User: The target is a bacterial anti-sigma factor antagonist, possibly a single domain of it, and the binder is an 82-residue minibinder.

Target: MERISGDNYEIIVLEGRVDQDESEELEAMLNDCLDEGKYNICIDMIDVKHICSSALGVLVAIKRKIKNNQGDIKLIISNDNLLKLFQTTMLDKVFEIYESRRECLATFD

Starting binder: DLPFAKLLYNLAILVILELSGTALADGIDVPKTRELKSEGERVYKASSKRIASSGPAEAIKIIDAAIALFRKYLSKLIKLLQ

Structure prediction before any mutation:
Amino acid sequence: MERISGDNYEIIVLEGRVDQDESEELEAMLNDCLDEGKYNICIDMIDVKHICSSALGVLVAIKRKIKNNQGDIKLIISNDNLLKLFQTTMLDKVFEIYESRRECLATFD
Amino acid sequence: DLPFAKLLYNLAILVILELSGTALADGIDVPKTRELKSEGERVYKASSKRIASSGPAEAIKIIDAAIALFRKYLSKLIKLLQ
């Protein structure tokens, strides 16, 4: 799990299986972003094969905190099965989903 | 196919539990949140029982019907969370 900082954005790169341990690491990393005043976040999930409900819960909880600070958390997903998971759980209605880093980052001035 | 349909089915109820847990922790419309959680759990229990006693094609139909109900509960939970 990797964090990449730019001028006015953060990218968190997830890959492979995002299970309970990875969910805790993701939460810690996102809280670090909030503590540093970094509220423009893209979660890169292009190489994610599996994600658990705890990780999805972390993303929803952080989105609520970020909105209180005039920011947002957006997702990068291109895998059809992962898109289907978000569509089925209605989380595609919660998060803006983009197909590439470039598209996601362009939404943050 | 049935394994993927089961994955979606189980994930949908787990997301209902995660979102209701978030709303309860923040004290958001506690009676309504508890109602949505309970309805999801009731549907999951009833559907899981029927799926266990069904062939693959029938099980997929039961799963699809349950997911449609879960999505109604999810939509309401999402609105409560803003």

Where do they meet?

Model: The site is mostly helical. The target offers hydrophobic side chains, including L56, V60, L85, L91, V94 and the loop residue M90, among polar ones such as S53, R64, K84, T88 and T89. The binder lays its first and third helices against them. All structures and binding outcomes here are computed, and none comes from measurement.

User: The first trial is L81F, in helix 3. Binder L81 rests against target R64 and hydrogen bonds to it through its own backbone. Is the variant predicted to gain or lose affinity?

Model: It loses a great deal of predicted affinity, so L81 stays. No reliable bound arrangement emerges, leaving no new contacts to interpret. The aromatic ring may fit poorly beside R64.

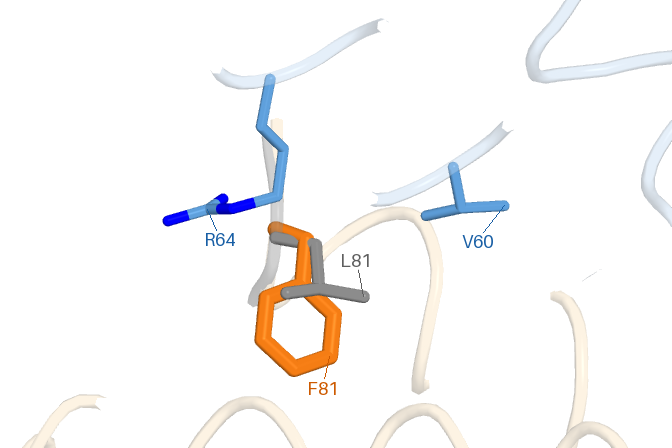
L81F is laid onto the earlier design's pose, with the old side chain gray, the new one orange, and target V60 and R64 blue. Dashes in these pictures mark polar contacts in a single prediction; only those that persist from model to model count as bonds in the text.

User: Binder E18, in helix 1, touches target S53. Is the predicted effect of E18F on affinity positive, negative, or null?

Model: Strongly negative, and the change is dropped. The binder can no longer be placed with confidence. A rigid, nonpolar ring is plausibly a poor replacement for a flexible polar side chain next to serine.

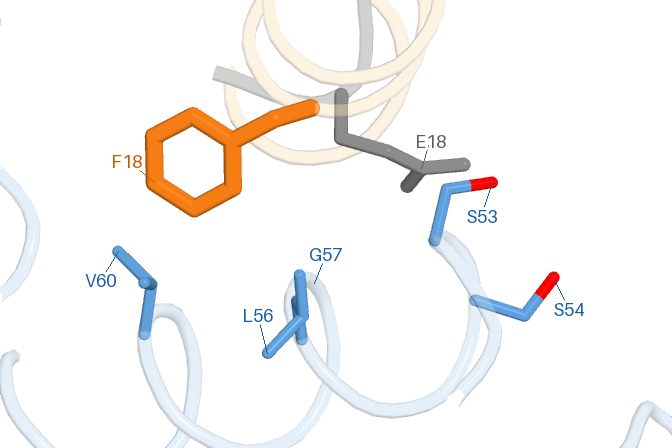
E18F is shown with target S53, S54, L56, G57 and V60.

User: Binder I13, in helix 1, has no consistent contact with the target. True or false: I13F is predicted to bind less tightly than the best design so far.

Model: False; it is predicted to bind more tightly, and I13F is carried forward. F13 makes no consistent target contact either, so the contacts do not explain the gain. An effect on the binder's own packing is possible.

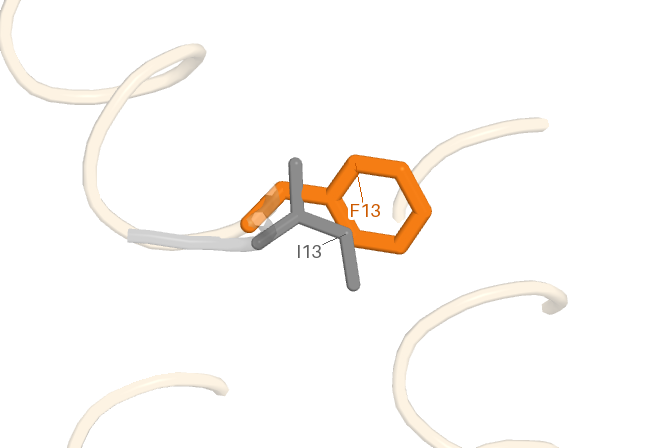
I13F is shown with no target residue near enough to draw.

User: In this design, the backbone of binder L81 still hydrogen bonds to target R64. Does L81E gain or lose predicted affinity?

Model: It loses heavily in the prediction, with no dependable pose, and leucine is kept. Glutamate might seem a natural partner for arginine, but this result and L81F suggest that the position prefers a medium-sized aliphatic side chain.

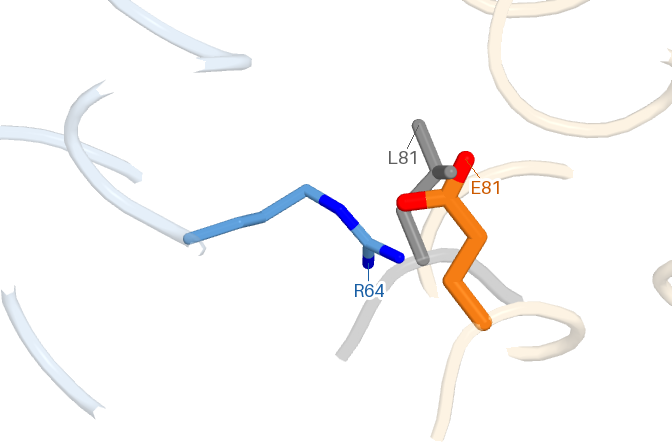
L81E is laid onto the earlier design's pose beside target R64.

User: Binder R71, in helix 3, hydrogen bonds to the backbone of target Q87 and T88 and leans on M90. Is the modelled effect of R71Y on affinity positive, negative, or null?

Model: Negative by a wide margin, so R71 remains. The modelled complex becomes uncertain. Tyrosine probably cannot reproduce the way arginine offers several hydrogen bond donors to backbone carbonyls from the end of a flexible chain.

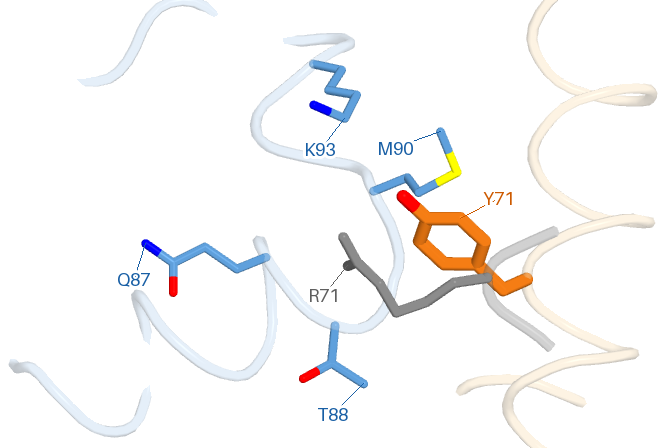
R71Y is shown with target Q87, T88, M90 and K93.

User: R71H replaces the same arginine, with its links to target Q87, T88 and M90. True or false: it is expected to bind less tightly than the best design so far.

Model: True, predicted binding is far weaker, and arginine stays. Again there is no trustworthy pose. Histidine can donate a hydrogen bond, but it is much shorter and usually neutral, so reach and charge may both matter.

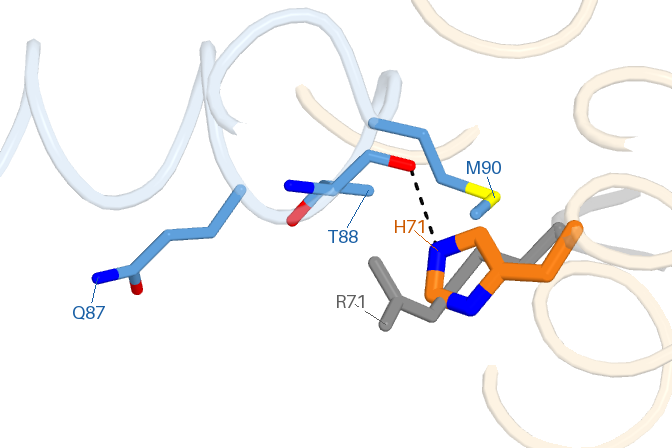
R71H is shown with target Q87, T88 and M90.

User: E18R reverses the charge of the binder glutamate lying against target S53. Does it gain or lose predicted affinity?

Model: It loses predicted affinity and is set aside. R18 touches target S54 and hydrogen bonds to it, so a new hydrogen bond does not guarantee improvement. The longer, positive side chain may suit the spot beside S53 less well.

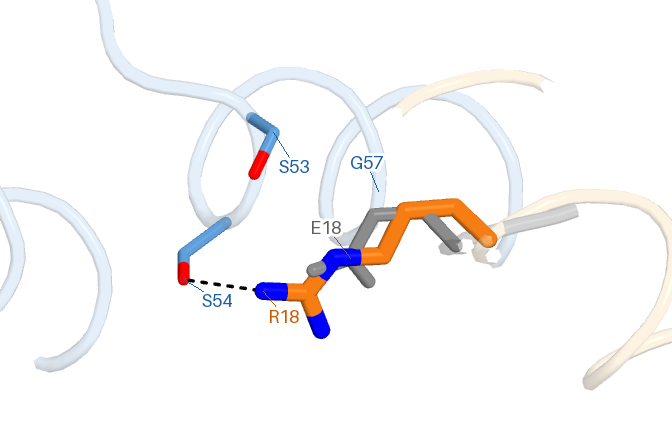
E18R is shown with target S53, S54 and G57.

User: Binder L11, in helix 1, sits against target S53, L56, L85 and T89. Is the computed effect of L11D on affinity positive, negative, or null?

Model: Positive, with a large computed gain, and L11D joins I13F. D11 keeps only the contact with target L85, while binder F4 loses its own contact with that residue. The contacts do not explain this result, since trading a well-packed leucine for a charge would ordinarily be costly.

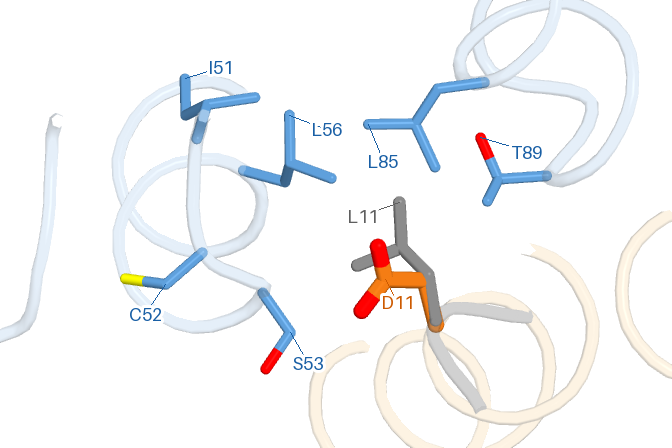
L11D is shown with target I51, C52, S53, L56, L85 and T89.

User: Binder A12, in helix 1, only grazes target T88 and T89. True or false: A12K is predicted to bind less tightly than the best design so far.

Model: True, it is predicted to bind much less tightly, so alanine is retained. No convincing complex is found. There is probably too little room facing those threonines for a long, charged side chain.

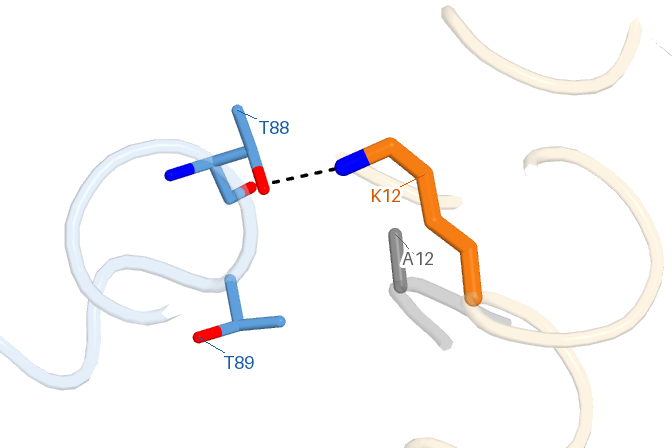
A12K is shown with target T88 and T89.

User: Binder T22, further along helix 1, just brushes target R64. Tell me whether T22I gains or loses predicted affinity.

Model: It gains predicted affinity and becomes the best design so far. I22 settles against target G57, V60 and A61, and binder V15 picks up a contact with target L91. Glycine and alanine leave a shallow nonpolar patch on the target helix, which isoleucine likely covers better than the smaller, polar threonine.

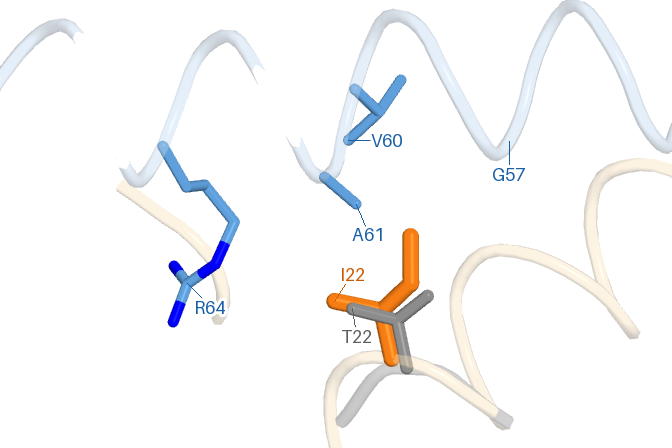
T22I is shown with target G57, V60, A61 and R64.

User: I22F puts a ring where binder I22 meets target G57, V60 and A61. Is the predicted effect on affinity positive, negative, or null?

Model: Sharply negative in the prediction, so I22 is kept. F22 touches the same target residues, while binder R71 trades packing against target T88 for a hydrogen bond to its backbone. These contacts hardly account for so large a loss, though the patch may be too shallow for a ring.

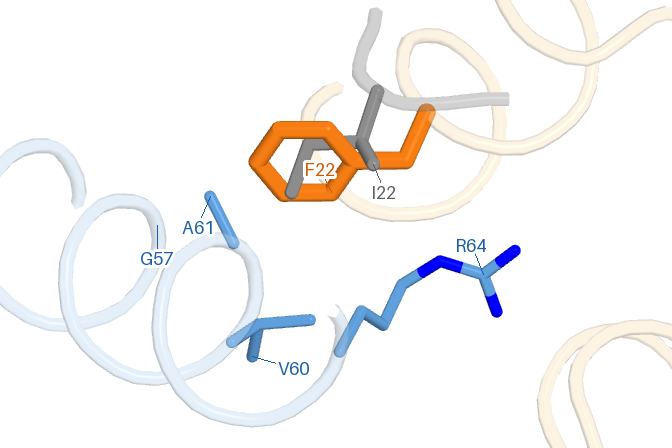
I22F is shown with target G57, V60, A61 and R64.

User: Binder L14, in helix 1, rests on target S53. True or false: L14G is expected to bind less tightly than the best design so far.

Model: False; predicted binding is roughly equal, and the change is not adopted. G14 scarcely reaches S53, but binder L7, V15 and E18 gain contacts with target H50, L56 and S54, respectively. These may offset the loss, or the leucine may contribute little.

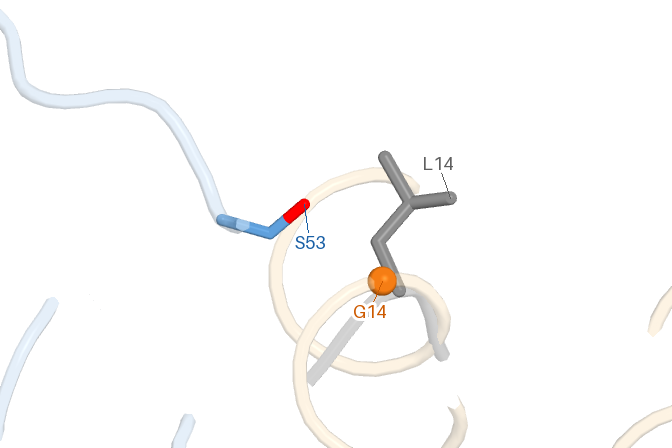
L14G is shown with target S53.

User: A12S adds a hydroxyl to the binder alanine that skims target T88 and T89. Does it gain or lose predicted affinity?

Model: Neither; predicted affinity is about the same, and A12 stays. S12 touches the threonines just as lightly, and binder R71 gains a hydrogen bond to the target T88 backbone. Taken with A12K, this suggests that small size is what matters here.

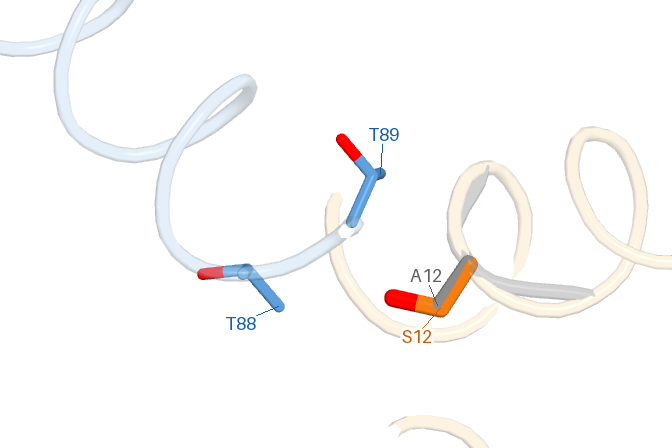
A12S is shown with target T88 and T89.

User: Binder F4, early in helix 1, lies against target N81 and K84. Is the modelled effect of F4L on affinity positive, negative, or null?

Model: Essentially null as modelled, so F4 remains. L4 has no lasting contact with the target, which suggests that the ring's contacts at this edge of the site add little.

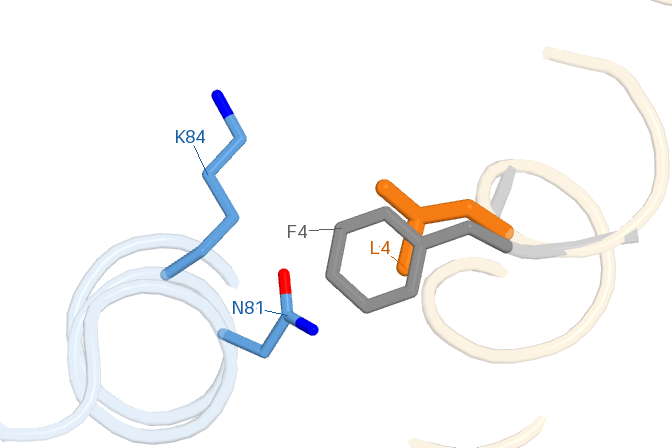
F4L is shown with target N81 and K84.

User: Binder E18 now touches target S53 and G57. True or false: E18L is predicted to bind less tightly than the best design so far.

Model: True, predicted binding is weaker, and glutamate stays. L18 meets target L56 and G57. Binder I22 shifts from target A61 to R64, while binder R71 and L81 lose their packing against target T88 and R64, respectively. A nonpolar residue here may pull the binder into a less favorable seating.

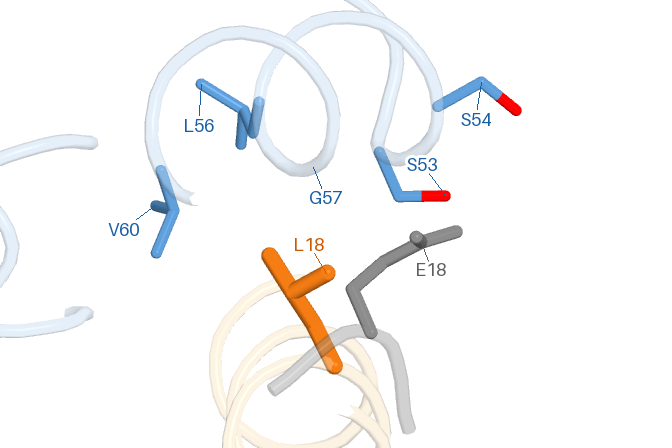
E18L is shown with target S53, S54, L56, G57 and V60.

User: E18Q removes the charge from that same binder residue beside target S53 and G57. Does it gain or lose predicted affinity?

Model: Neither; predicted affinity is roughly unchanged, and E18 is kept. Q18 preserves the contacts with S53 and G57, although binder L14 no longer touches S53. Since phenylalanine, arginine and leucine all fare worse, glutamate's shape and polarity seem to matter more than its negative charge.

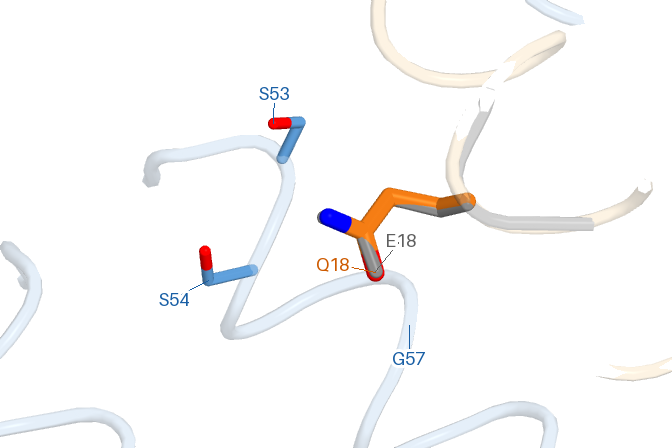
E18Q is shown with target S53, S54 and G57.

User: Which design is best overall?

Model: The L11D/I13F/T22I variant, which has a confidently modelled interface and is predicted to bind far better than the starting design.

Its sequence: DLPFAKLLYNDAFLVILELSGIALADGIDVPKTRELKSEGERVYKASSKRIASSGPAEAIKIIDAAIALFRKYLSKLIKLLQ

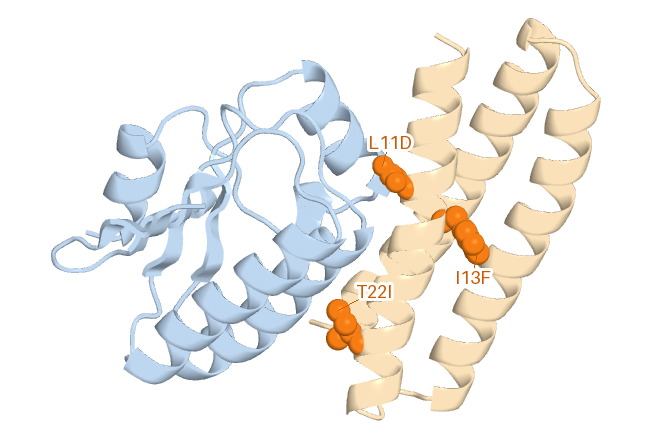
The whole final complex is shown with the target pale blue, the binder pale orange, and the L11D/I13F/T22I side chains as orange spheres.

User: What does this target want from a binder?

Model: The predictions favor aliphatic packing supported by well-placed polar groups. On helix 1, binder L8, V15 and L19 cover the surface around target L85, L91 and V60, and binder D26 forms a salt bridge with target R64. On helix 3, binder I67, L74 and I78 cover target T88, T89, M90 and V94. No trial changes these binder positions, so their roles rest on the modelled contacts alone.

Among the binder positions tested, the predictions favor isoleucine at 22 against target G57, V60 and A61, arginine at 71 reaching the target backbone at Q87, and leucine at 81 beside target R64. They also favor glutamate or glutamine at 18 and a small residue at 12. Aspartate at 11 and phenylalanine at 13 are preferred for reasons the contacts leave open, while leucine at 4 and glycine at 14 are tolerated.

They argue against aromatic rings at binder positions 18, 22, 71 and 81, lysine at 12, arginine or leucine at 18, and glutamate at 81.